A minibinder against a DUF2442 domain-containing protein

The binder covered a surface of short strands and loops on its target, a DUF2442 domain-containing protein from Alphaproteobacteria. This surface offered a phenylalanine ring, a proline and leucine patch, acidic side chains, accessible backbone groups and a lysine near the amino terminus.

Target sequence: MLTKVTSLRKLDGFQLSVRFADGSEGVHDFAEMVREPGPLTEPLRDEAYFARVFLEFGAPTWPNGFDIAPEWLRREMSAAGELGHVAAE

Starting binder sequence: QEEYLYVKVNYLDKNGNLKRISLILLGGKLVYIKAIGASEDAIAYVEEKAKKYGVDDKEAAAEDIEAYFKENGLKILQLEIRLLEAEDVEEELQ

Predicted starting complex, target first:
Amino acid sequence: MLTKVTSLRKLDGFQLSVRFADGSEGVHDFAEMVREPGPLTEPLRDEAYFARVFLEFGAPTWPNGFDIAPEWLRREMSAAGELGHVAAE
Amino acid sequence: QEEYLYVKVNYLDKNGNLKRISLILLGGKLVYIKAIGASEDAIAYVEEKAKKYGVDDKEAAAEDIEAYFKENGLKILQLEIRLLEAEDVEEELQ
């Protein structure tokens, strides 16, 4: 089963609620990511630009083409204890 | 069942300008391409290596692409080679 994001919900600041195809869901704070140096991440430091995130081929994506690999994101959120399970039905 | 191979390259050209190549192959056939500012040579090389190695050896494809970009003074910022499910590709391409 390929890991993919199925839903994003924008929260305050750099936080997103993320749901994966396996039914896991949680909130991740991307503040550390947007502080990484580099031309792809620097525009994301503007909260209005960050909020323009969308899903493309199962990955959170921004208009400049930067995206987050869904497998990487799921591993990070799991390791941080951020994921819970959505009840079936 | 045949698998969709997605290749995405975000890079800086020799002048520091951001460029993007995104493509999808199904069974070695190009079924999606979106390139923003990328040179024809870079696009052709990425497509060639994606077709050559396909889903069988994504690491070899990445190594060849990285070497080509480095030799031509192009700086890769993000290189993704991953599989997509047919459902997701078909929905996005409608």
């Amino acid at each position: 089963m390929l890991t993919k994001v199925t839903s994003l919900r924008k929260l305050d600041g750099f936080q997103l609620s993320v749901r994966f195809a396996d039914g896991s869901e949680g909130v991740h704070d991307f503040a550390e990511m947007v502080r990484e140096p580099g031309p792809l991440t620097e525009p994301l430091r503007d909260e209005a630009y960050f909020a323009r995130v969308f899903l493309e081929f199962g990955a959170p994506t921004w208009p400049n083409g930067f995206d987050i690999a869904p497998e990487w994101l799921r591993r990070e959120m799991s390791a941080a204890g951020e994921l819970g399970h959505v009840a079936a039905e | 069942q045949e698998e969709y191979l997605y290749v995405k390259v975000n890079y800086l050209d020799k002048n520091g300008n951001l460029k993007r190549i995104s493509l999808i192959l199904l069974g070695g056939k190009l079924v999606y391409i979106k390139a923003i500012g990328a040179s024809e040579d870079a696009i052709a090389y990425v497509e060639e290596k994606a077709k050559k190695y396909g889903v069988d050896d994504k690491e070899a494809a990445a190594e060849d692409i990285e070497a080509y970009f480095k030799e031509n003074g192009l700086k890769i910022l993000q290189l993704e080679i991953r599989l997509l499910e047919a459902e997701d590709v078909e929905e996005e391409l409608q």

All structures and binding effects described here were computed, and experiments would be needed to confirm them.

At the start, the binder's four strands lay across target Phe57, the loop around Gly65 and Asp67, and the Pro39 and Leu40 patch, while its third helix reached target Lys4. Each mutant was compared with the baseline, the best design up to that point.

1. The substitution p.Glu80Thr was strongly favored by the calculation. On the binder's fourth strand, Glu80 had held a negative charge close to target Asp67, whereas threonine hydrogen-bonded to that aspartate. Trading repulsion for a neutral donor probably explained the gain. Binder Lys8 also acquired a salt bridge to target Glu56, and this mutant became the baseline.

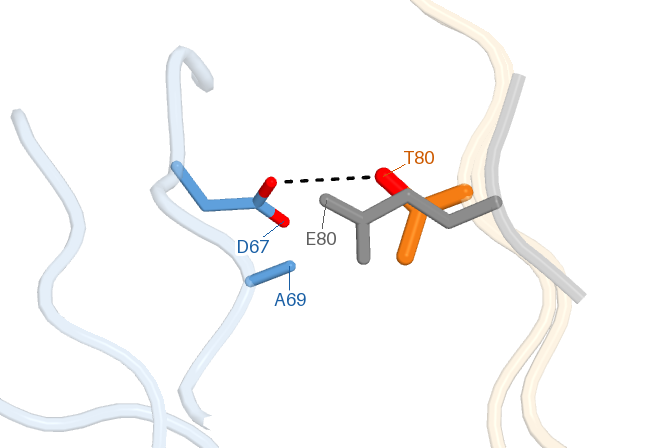
The p.Glu80Thr site, with the old side chain in gray, the new one in orange, and target Asp67 and Ala69 in blue. The close-ups each come from a single predicted structure, whose polar contacts are dashed; the text follows the consensus of the predictions, so the two can differ.

2. The calculation strongly disfavored p.Lys8Phe. From the first strand, lysine had formed salt bridges with target Glu56 and Asp67 and a hydrogen bond to the Gly65 backbone. A phenyl ring could supply none of these, which may be why the mutant could not be placed reliably on the target.

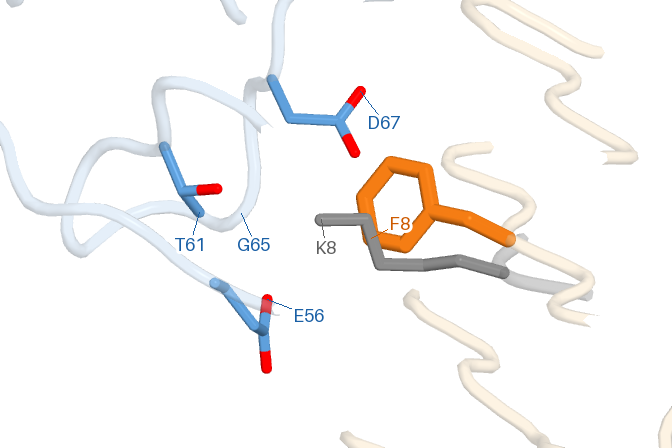
Binder p.Lys8Phe beside target Glu56, Gly65 and Asp67.

3. With p.Ile24Val, the prediction was essentially unchanged. Both side chains rested against target Phe57 from the second strand, suggesting that isoleucine's extra carbon was dispensable. The baseline kept Ile24.

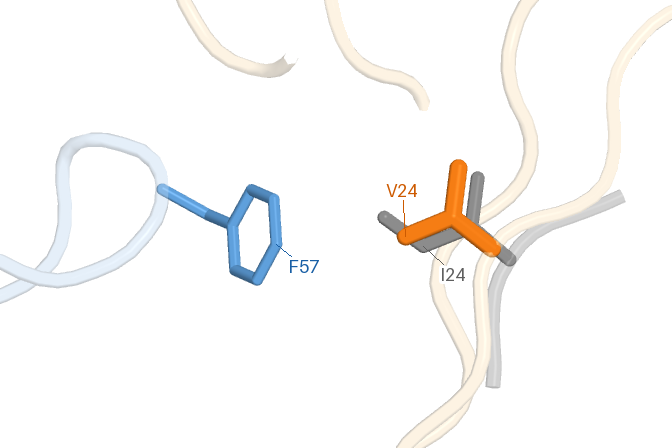
Binder p.Ile24Val next to target Phe57.

4. The p.Gln78Tyr mutant was heavily disfavored. Glutamine, on the fourth strand, had lain against target Phe66 and hydrogen-bonded to the backbone and side chain of Asp67. Tyrosine left the binding arrangement uncertain, perhaps because its rigid ring could not reproduce the amide's geometry.

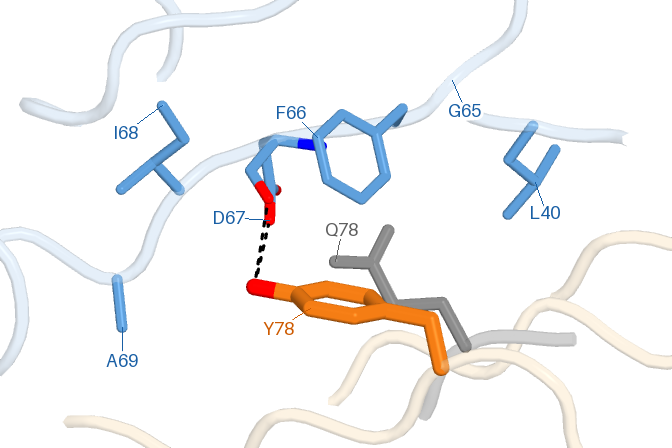
The p.Gln78Tyr site with target Leu40, Phe66 and Asp67.

5. The calculation disfavored p.Arg20Ser. Arginine had extended from the second strand to hydrogen-bond with the backbone of target Pro63 and Asn64. Serine, presumably too short, made no lasting contact, and the bond from binder Thr80 to target Asp67 also disappeared.

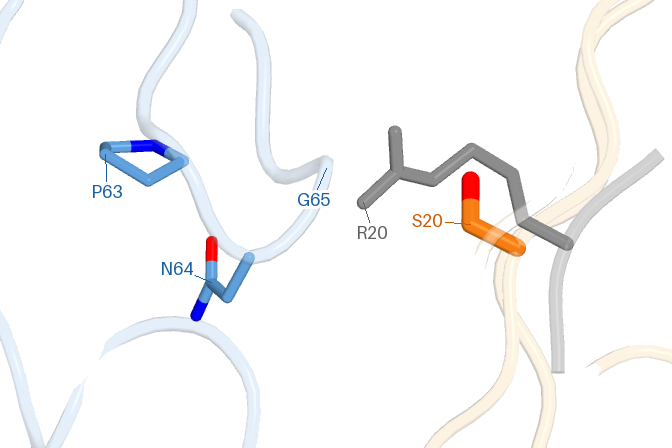
Binder p.Arg20Ser and target Pro63, Asn64 and Gly65.

6. Together, p.Asn10His, p.Leu18Ala and p.Asp88Glu were strongly disfavored. On the first strand, histidine still met target Leu40 but lacked asparagine's bond to the Gly65 backbone. On the second, alanine gave up leucine's contact with Leu40. In the third helix, glutamate stayed against target Lys4 without the former salt bridge. Any of these losses could have contributed.

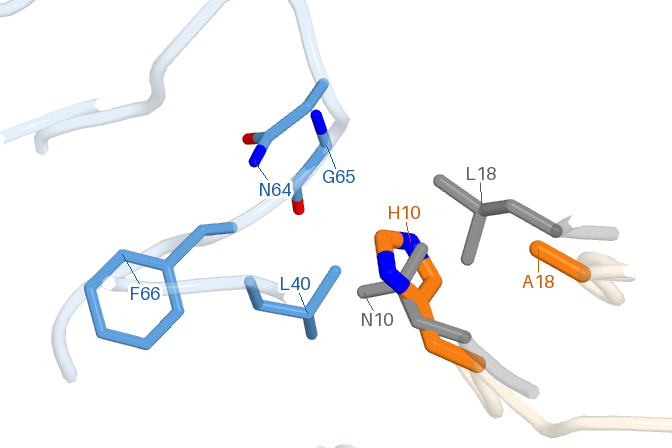
Binder p.Asn10His and p.Leu18Ala near target Leu40, Asn64 and Gly65.

7. The combination of p.Tyr6Glu, p.Leu84Tyr and p.Glu92Leu was disfavored by a wide margin. The original residues, from the first strand, fourth strand and third helix, had all leaned on target Phe57, and Glu92 had also bonded to its backbone. No dependable complex emerged for the mutant. Disruption around the ring was a plausible cause, although no single substitution could be blamed.

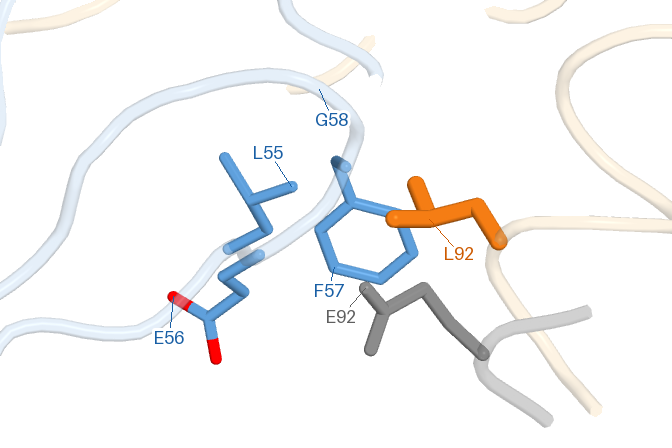
Binder p.Glu92Leu, overlaid on the earlier design's pose, with target Glu56, Phe57 and Gly58.

8. The substitution p.Tyr6Arg was disfavored. Like tyrosine, arginine touched target Phe57, and it added salt bridges to Glu56 and Asp67. However, binder Tyr32 lost contact with Phe57, Asn10 no longer packed against target Gly65, and binder Glu87 lost a salt bridge to target Lys4. The new charge pairs apparently did not repay these changes.

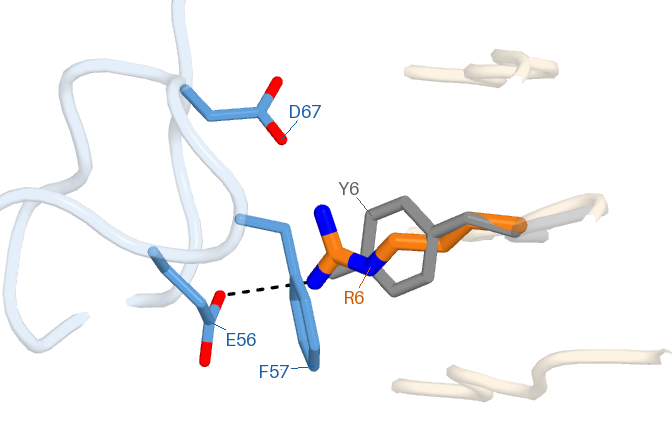
The p.Tyr6Arg site with target Glu56, Phe57 and Asp67.

9. The calculation strongly disfavored p.Gln78Arg. Arginine retained the contacts with target Phe66 and the Asp67 backbone, and replaced the side-chain hydrogen bond with a salt bridge. These local contacts did not explain so large a decline, though elsewhere binder Leu18 parted from target Leu40. Taken with the tyrosine result, this suggested that glutamine's size and shape mattered here.

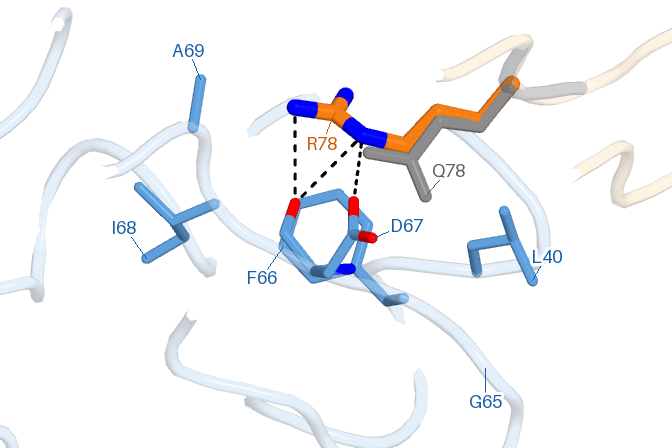
Binder p.Gln78Arg among target Leu40, Phe66 and Asp67.

10. The p.Arg20Tyr mutant was sharply disfavored. Tyrosine found no stable partner to replace arginine's bonds to the target Pro63 and Asn64 backbone, and binder Glu85 lost its hold on target Leu2 and Lys4. Bulk alone seemed unable to stand in for a long, flexible hydrogen-bond donor.

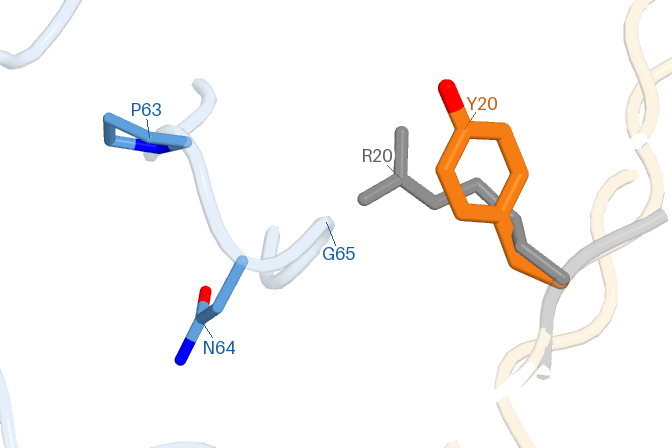
Binder p.Arg20Tyr beside target Pro63, Asn64 and Gly65.

11. A mutant carrying p.Lys8Tyr, p.Ile24Val and p.Tyr32Phe was strongly disfavored. Its position on the target was unresolved. In the baseline, Ile24 and third-strand Tyr32 had contacted target Phe57, while Lys8 paired with Glu56 and Asp67. Losing the lysine was the likeliest cause, given the earlier single substitutions at positions 8 and 24, but the effects were not separated.

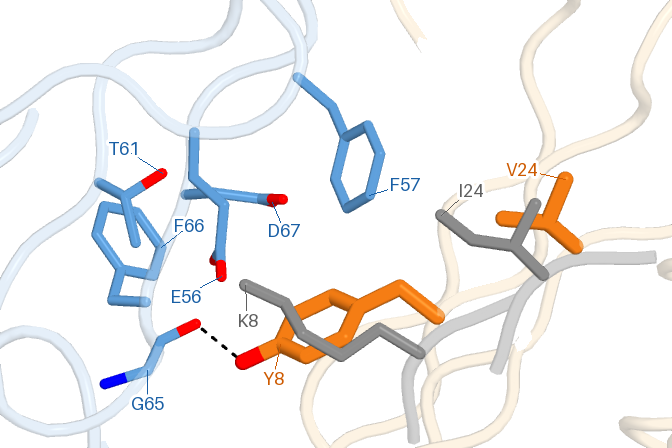
Binder p.Lys8Tyr and p.Ile24Val with target Glu56, Phe57 and Asp67.

12. The calculation favored p.Glu3Leu, which was carried forward. Glutamate at this loop position had made no persistent contact, and leucine only grazed target Leu2. So marginal a contact did not readily explain the gain, especially as binder Glu92 now sat near the like charge of target Glu56.

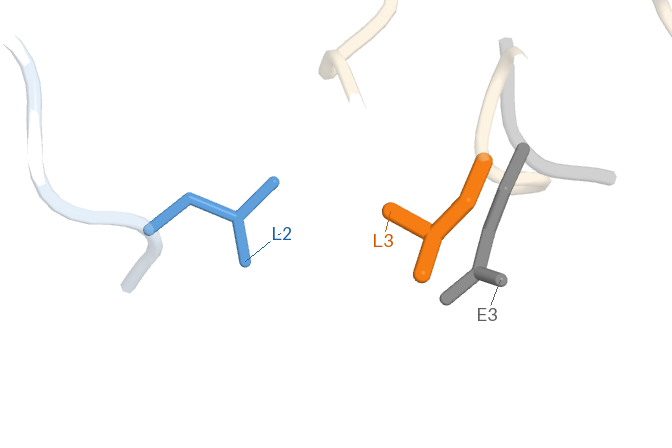
Binder p.Glu3Leu near target Leu2.

13. Against this baseline, p.Arg20Ile was disfavored. Isoleucine merely brushed target Asn64 and Gly65, and its hydrocarbon side chain could not make arginine's bonds to the Pro63 and Asn64 backbone. Serine and tyrosine had forfeited the same bonds, supporting the inference that they mattered.

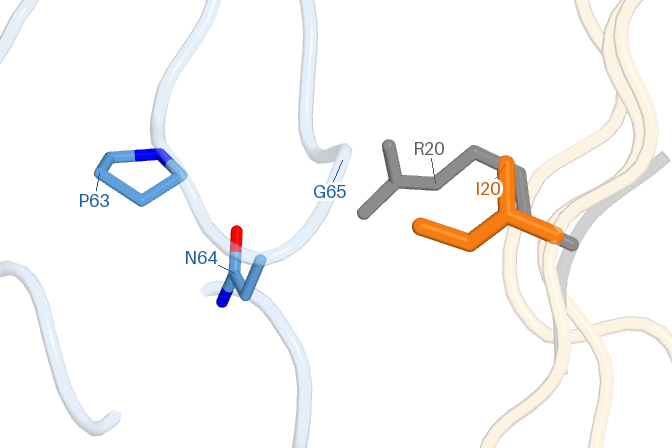
The p.Arg20Ile site with target Pro63, Asn64 and Gly65.

14. On the fourth strand, p.Arg82Tyr was heavily disfavored by the calculation. Tyrosine preserved arginine's hydrogen bond to the target Phe57 backbone and its packing against Pro70, and also reached Ala59. The contacts therefore left the result unexplained, although removing a positive charge near an acidic surface may have been costly.

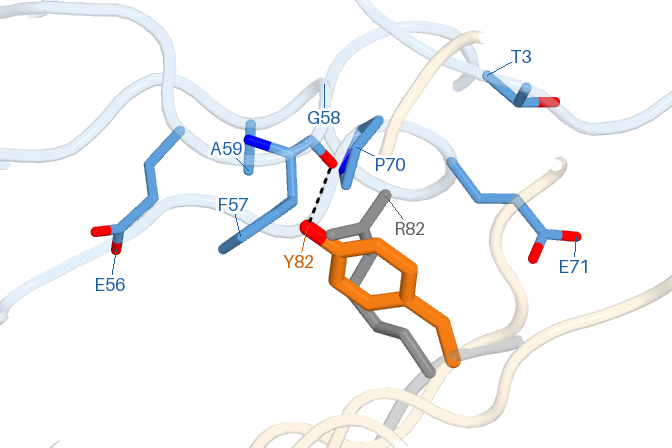
Binder p.Arg82Tyr with target Phe57, Ala59, Pro70 and Glu71.

15. Introduced together in the third helix, p.Ala86Lys, p.Asp88Asn and p.Glu92Gln were favored and entered the baseline. Position 86 had no regular target partner before or after. Asn88 gave up the salt bridge to target Lys4 but stayed against it, while gaining packing and a backbone hydrogen bond at target Phe57. Gln92 kept glutamate's contacts without its repulsion from target Glu56. Binder Glu91 now paired with Lys4, and Glu85 touched target Met1. Exchanging acids for amides plausibly helped, but the credit belonged to the set.

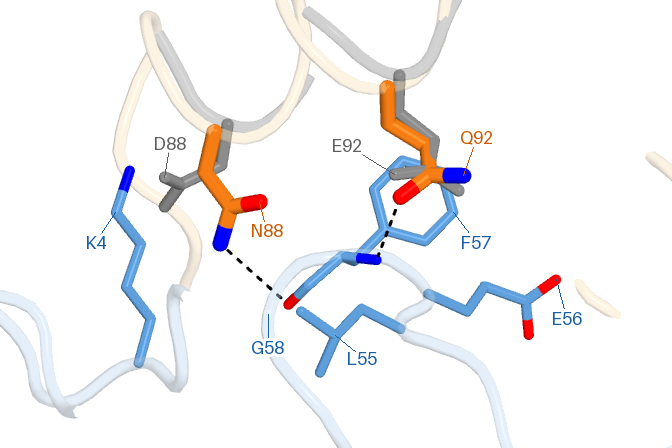
Binder p.Glu92Gln and p.Asp88Asn beside target Lys4, Glu56 and Phe57.

16. The mutant combining p.Thr80Arg, p.Glu87Ser and p.Asn88Asp was disfavored. Arg80 replaced threonine's contacts at target Asp67 with a salt bridge and a backbone bond, while binder Gln78 lost its bond to that aspartate's side chain. In the third helix, Ser87 skimmed target Lys4 as glutamate had, and Asp88 recovered the Lys4 salt bridge but left target Phe57. Competition at Asp67 or the loss at Phe57 could have been responsible.

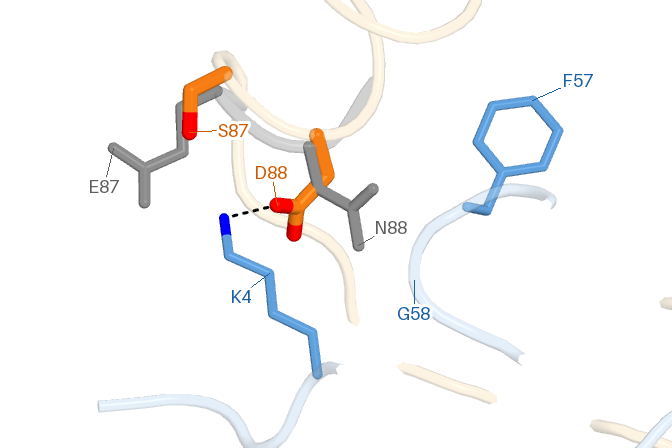
Binder p.Asn88Asp and p.Glu87Ser near target Lys4, Phe57 and Gly58.

The best design was mutant 15, carrying p.Glu3Leu, p.Glu80Thr, p.Ala86Lys, p.Asp88Asn and p.Glu92Gln. The calculation strongly favored it over the starting binder, and its interface was predicted with confidence.

Final binder sequence: QELYLYVKVNYLDKNGNLKRISLILLGGKLVYIKAIGASEDAIAYVEEKAKKYGVDDKEAAAEDIEAYFKENGLKILQLTIRLLEKENVEEQLQ

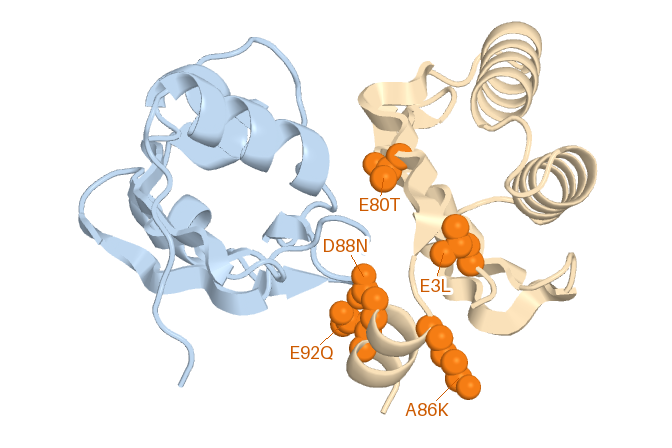
The whole final complex, with the target in pale blue, the binder in pale orange, and side chains that differ from the start as orange spheres.

Overall, the predictions favored well-fitted hydrogen-bond donors along the target loop from Pro63 to Asp67. On the binder, this meant a positive lysine at 8, a long arginine at 20, a glutamine amide at 78 and a small, neutral threonine at 80, alongside Asn10. Around target Phe57, the preferred design kept aromatic or aliphatic side chains at binder positions 6, 24, 32, 84 and 93, with valine tolerated at 24, and bonded to the target backbone through Arg82, Asn88 and Gln92. Binder Leu18 and Leu77 covered the nonpolar patch at target Leu40, while Glu85 and Glu91 engaged the target's amino-terminal segment, and leucine was preferred to glutamate at binder position 3.

The predictions argued against an acid facing target Asp67 and, less certainly, Glu56, and against the aromatic replacements tried at binder positions 8, 20, 78 and 82. Nor did they reward salt bridges for their own sake: arginine formed them at 6 and 78, and at 80 within a combined mutant, yet each of those designs was disfavored.